# Fitting a minibinder to a Deinococcus HAD phosphatase

This site on a HAD family phosphatase from an unclassified Deinococcus poses a mixed chemical problem. Its strands offer greasy side chains to bury and backbone groups that need hydrogen bonds, while the surrounding loops and helices add charges. A 69-residue minibinder has to accommodate them all.

Target sequence: MTIRAVFWDIGGVLLTNGWDREQRADVLSRFGLDLTEFTERHKLAVPELELGRMTLDEYLSQTVFHAPRDFTREAFRAAMEAESRPHDDALAIARDLSGRYRTYALNNEGHDLNECRIRTYALHEFLLAFFSSCYLGVMIRTPIK

Starting binder: MDLIYIKYFKNPFMQLVAKRIGESPDTEAVIISLSLFKSLTKDGKKITNEERVKLIKEFVKQIDEANKQ

All structures and outcomes here come from computation, with nothing measured at the bench. Each candidate adds binder mutations to the parent, the best design so far.

## 1. I21K+E23K+R52L

Does I21K+E23K+R52L weaken binding?

Result: Yes, predicted binding is far weaker. The candidate cannot be placed reliably on the target. In the parent, Ile21 lies against target Tyr104 and Phe131, Glu23 pairs with target Arg102, and Arg52 hydrogen-bonds to target Gly12 and His87. Each mutation plausibly disrupts that chemistry.

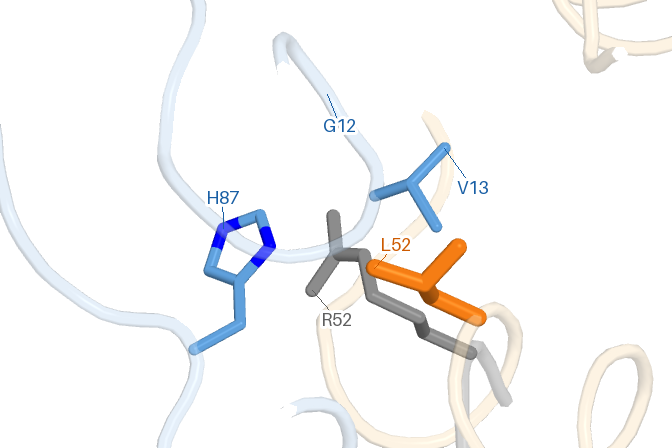
R52L beside target Gly12, Val13 and His87, with the old side chain gray, the new one orange and target residues blue. These views use one predicted model apiece and draw its polar contacts as dashes; the discussion ignores those that don't recur across predictions.

## 2. I21V+A29E+V53L

Does I21V+A29E+V53L improve binding?

Result: No, it is predicted to make binding worse. Binder positions 21 and 53 keep their partners. Glu29 gains a salt bridge to target Arg4 but abandons target Ala5 and Phe7, perhaps a poor trade for nonpolar contact.

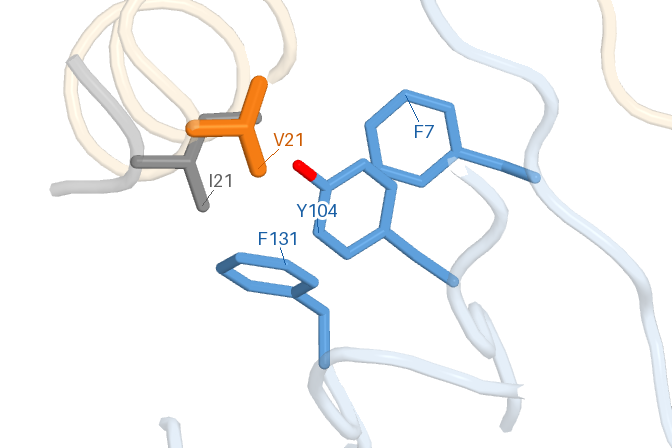
I21V near target Phe7, Tyr104 and Phe131.

## 3. K7R+L34Q+I56L

Is the K7R+L34Q+I56L candidate worse at binding than the parent?

Result: No, it is predicted to be far better, and becomes the parent. Binder Gln34 keeps leucine's contacts with target Asp9 and Gly12, adding hydrogen bonds to the Gly11 backbone and Asn17. An amide probably suits this polar loop, though its effect is not isolated. Binder Arg7 finds no stable partner, and Leu56 still meets target Trp8, Ala90 and Ile93.

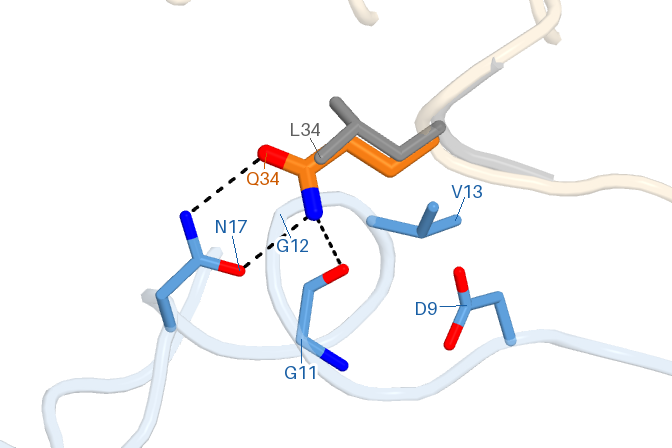
L34Q among target Asp9, Gly11, Gly12, Val13 and Asn17.

## 4. Y5F+I32V+N67G

What happens to binding with Y5F+I32V+N67G?

Result: Predicted binding deteriorates. Binder Val32 preserves its strand's backbone pairing but no longer reaches target Val6. Gly67 forfeits asparagine's hydrogen bonds to target Ile3 and Tyr101, while Phe5 retains the Ile3 contact. Either loss could matter.

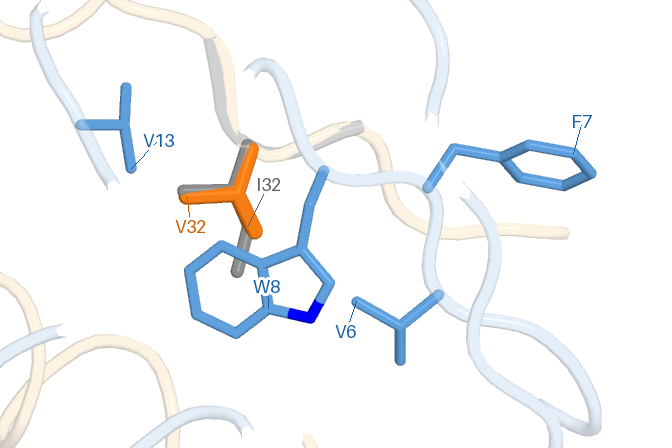
I32V near target Val6, Phe7, Trp8 and Val13.

## 5. E23M+I32V+K57Y

Could you tell me whether E23M+I32V+K57Y improves affinity?

Result: No, predicted affinity drops sharply. Binder Met23 touches target Arg4 and Arg102 but cannot form glutamate's salt bridges with them. Val32 again misses target Val6, and Tyr57 stays against target Ile93. Losing the charge pairs may compound the poorer packing.

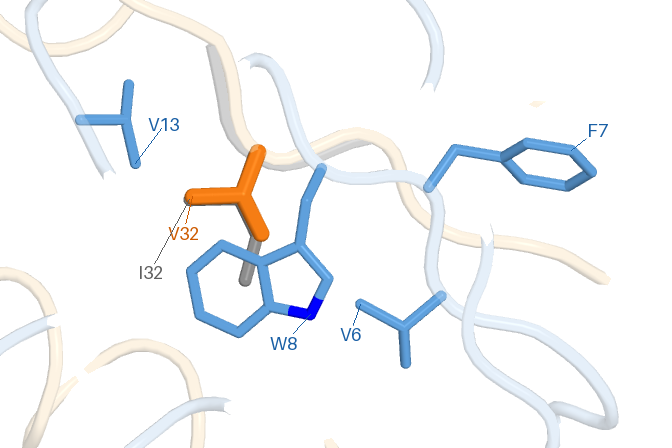
I32V with target Val6, Phe7, Trp8 and Val13.

## 6. G22Q+I31F+I63F

How would you expect G22Q+I31F+I63F to affect complex formation?

Result: It is predicted to be strongly disfavoured. Gln22 reaches target Ile140, Phe31 meets target Phe7 and Asp9, and Phe63 adds target Val6. However, the binder shifts, and its Phe13 leaves target Leu106, Leu136 and Val138. The added bulk may force that move.

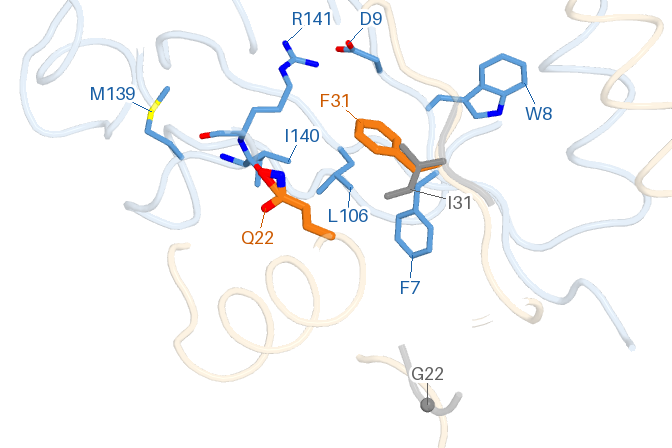
I31F and G22Q near target Phe7, Trp8, Asp9, Leu106 and Ile140.

## 7. E28P+F37L

Does E28P+F37L make this a weaker binder?

Result: No, it is predicted to be stronger, and both mutations carry forward. Binder Pro28 loses a backbone hydrogen bond to target Thr2 but rests against that residue and keeps the bond to Arg4. Proline may stiffen the loop leading into the binder's strand. Leu37 covers target Val13, as phenylalanine does.

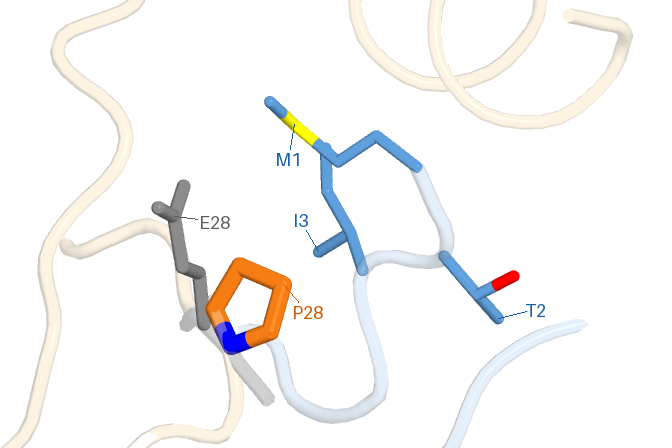
E28P beside target Met1, Thr2 and Ile3.

## 8. R7L+F13I+S35D

Does R7L+F13I+S35D improve binding?

Result: No, the prediction is roughly neutral, so the parent stays. Binder Ile13 keeps target Val138 but loses Leu106, Leu136 and Ile140. Leu7 trades a hydrogen bond to target Ile144 for contact with Pro143, while Asp35 reaches Ile144. The contacts do not explain why these losses cost so little.

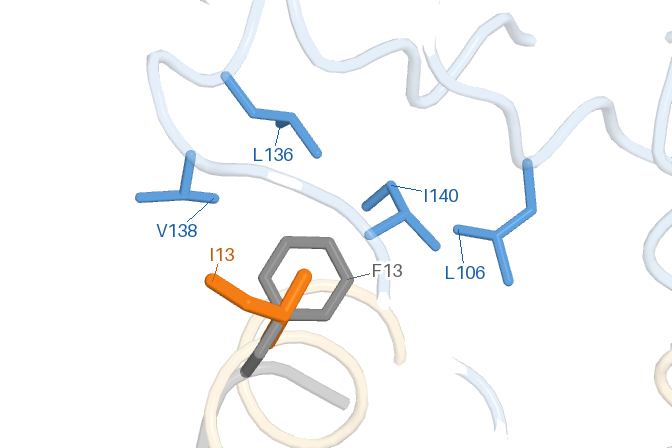
F13I near target Leu106, Leu136, Val138 and Ile140.

## 9. Y5H+S33P+I63P

Is Y5H+S33P+I63P worse at binding than the parent?

Result: Yes, far worse in the prediction, with no dependable binding geometry. The parent's Tyr5 only grazes the target, but Ser33 adjoins the paired strand at target Asp9, and helical Ile63 meets target Ile3 and Tyr101. Proline lacks a backbone NH and could distort either spot.

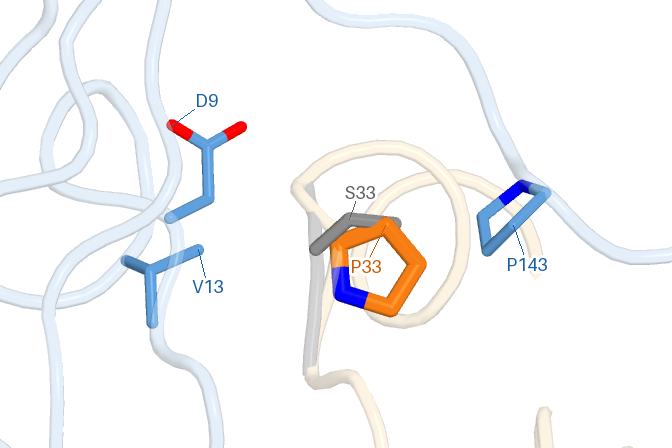
S33P near target Asp9, Val13 and Pro143.

## 10. Y8M+A66L

What happens to binding with Y8M+A66L?

Result: Predicted binding stays about level, and neither mutation is kept. Binder Leu66 makes fuller contact with target Ile3, while Met8 loses tyrosine's faint touch on target Met1. Both positions seem peripheral.

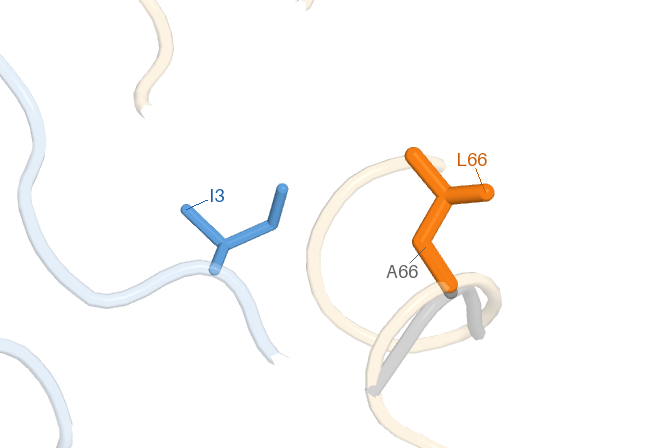
A66L beside target Ile3.

## 11. F9V+T27Y+V30Y

Would you say F9V+T27Y+V30Y improves affinity?

Result: No, predicted affinity drops. Binder Val9 loses target Phe7. Tyr30 keeps its backbone bonds to target Ala5 and Phe7 but gives up Ile3, while Tyr27 remains against target Arg4. Reduced hydrophobic contact is a plausible cause.

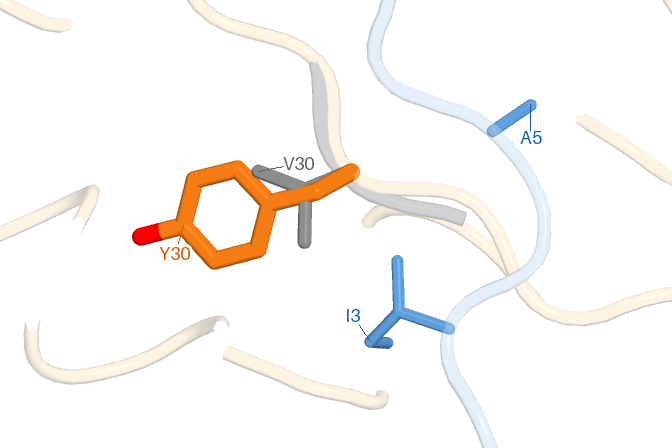
V30Y near target Ile3 and Ala5.

## 12. I31W+R52N

What is the outlook for complex formation with I31W+R52N?

Result: It is predicted to be disfavoured. Binder Trp31 adds contacts with target Ile140, Arg141 and Thr142, plus a hydrogen bond to the Leu106 backbone. Asn52 only brushes target Gly12, losing arginine's hydrogen bond there and its contacts with Val13 and His87. That loss may outweigh the gains, or tryptophan may itself fit poorly.

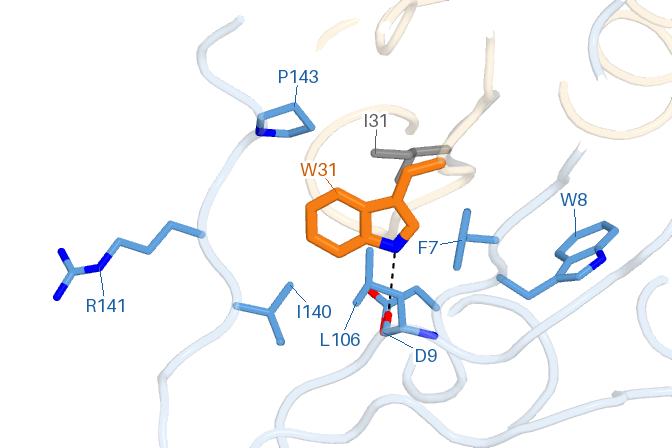
I31W among target Phe7, Trp8, Asp9, Leu106, Ile140, Arg141 and Pro143.

## 13. R7A+N11L+L37Y

Does R7A+N11L+L37Y weaken binding?

Result: Yes, predicted binding is weaker. Binder Ala7 and Leu11 both lose target Ile144, possibly loosening the hold on that loop. Tyr37 still meets target Val13, its hydroxyl finding no partner on the target.

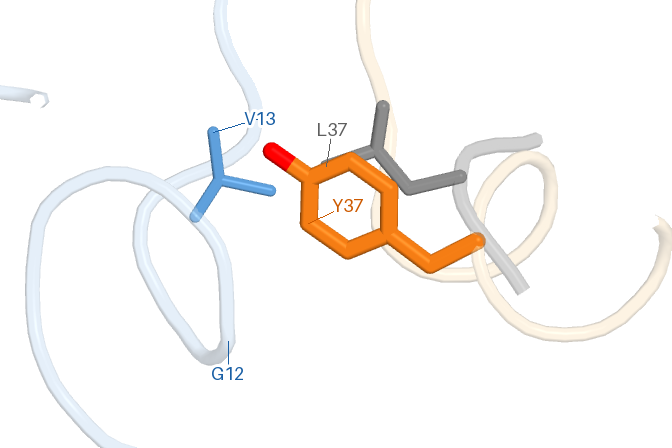
L37Y near target Gly12 and Val13.

## 14. E23D+P28Q+I32A

Does E23D+P28Q+I32A improve binding?

Result: No, it is predicted to make binding much worse. The shorter binder Asp23 pairs with target Arg102 but loses Arg4. Gln28 loses target Thr2, and Ala32, like valine, misses target Val6. Side-chain reach appears to matter even with the backbone pairing intact.

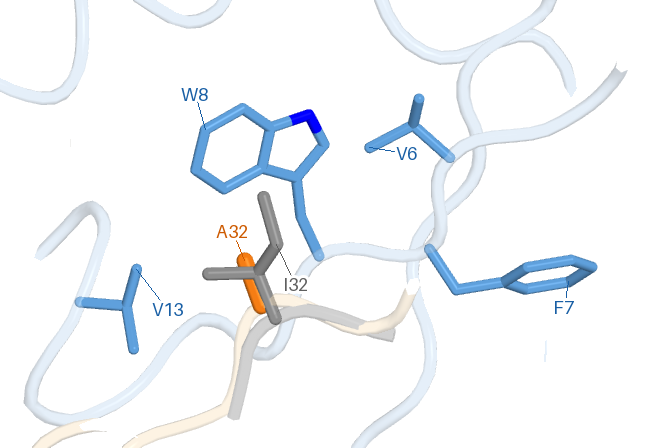
I32A near target Val6, Phe7, Trp8 and Val13.

## 15. A29V+Q34P+R52Y

Is A29V+Q34P+R52Y worse at binding than the parent?

Result: Yes, it is predicted to be far worse. Binder Pro34 loses the hydrogen bonds to target Asp9, Gly11 and Asn17, a likely cause. Tyr52 moves its hydrogen bond from target Gly12 to Val13, while Val29 keeps target Ala5 and Phe7.

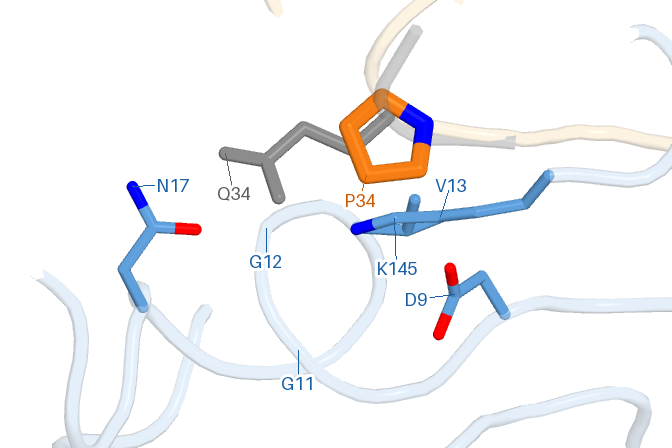
Q34P among target Asp9, Gly11, Gly12, Val13 and Asn17.

## 16. Y5Q+A29I+S39K

What happens to binding with Y5Q+A29I+S39K?

Result: Predicted binding improves, and all three mutations are kept. Binder Ile29 offers target Ala5 and Phe7 more nonpolar surface than alanine does. Gln5 only skims target Ile144, and Lys39 has no lasting contact. Fuller packing is plausible, but the contacts leave the cause unsettled.

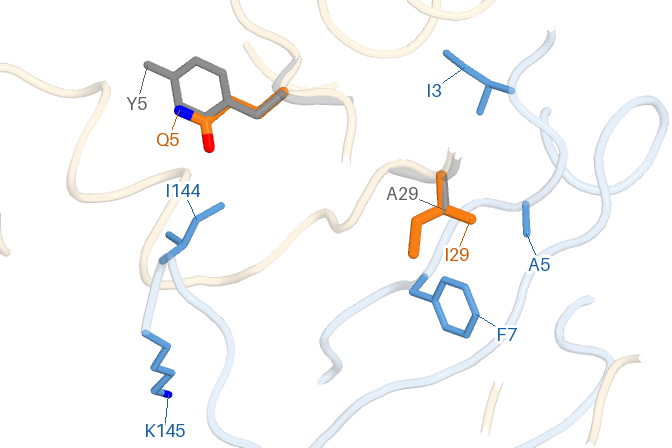
A29I and Y5Q near target Ile3, Ala5, Phe7, Ile144 and Lys145.

## The best design

The best design carries Y5Q+K7R+E28P+A29I+L34Q+F37L+S39K+I56L and is predicted to bind far better than the start, with a confidently modelled interface.

Final binder: MDLIQIRYFKNPFMQLVAKRIGESPDTPIVIISQSLLKKLTKDGKKITNEERVKLLKEFVKQIDEANKQ

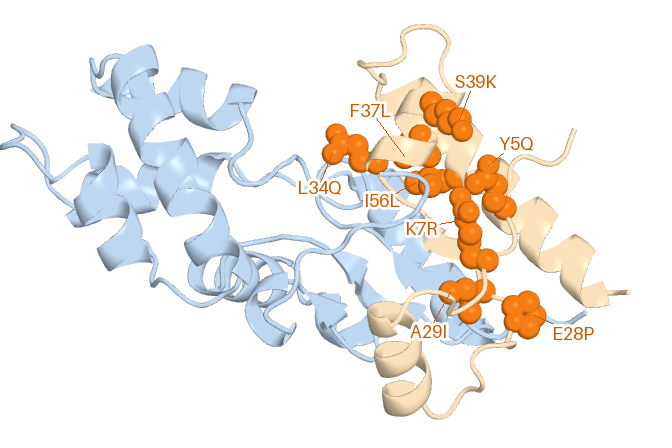
The final complex, with the target pale blue, the binder pale orange and side chains that differ from the start as orange spheres.

## What this target wants

The predictions favor a binder whose residues 28 to 32 pair backbone to backbone with the target strand between Arg4 and Asp9. They favor proline at 28, a nonpolar side chain at 29, valine at 30 and isoleucine at 31 and 32, the latter reaching target Val6. Binder Val17 and Ile21 cover target Phe131, while Leu56, Val60 and Ile63 supply aliphatic contacts from target Trp8 and Ile93 across to Tyr101.

Around this core, the favored polar residues are binder Gln34 and Arg52 for the target's glycine-containing loop, Glu23 for its arginines, and Asp64 and Asn67 for its Tyr101.

The predictions discourage shrinking binder position 32, replacing Glu23 or Arg52, putting aromatics at 30, 31 or 63, and placing proline at 33, 34 or 63. Because mutations always arrive together, each of these preferences is an inference.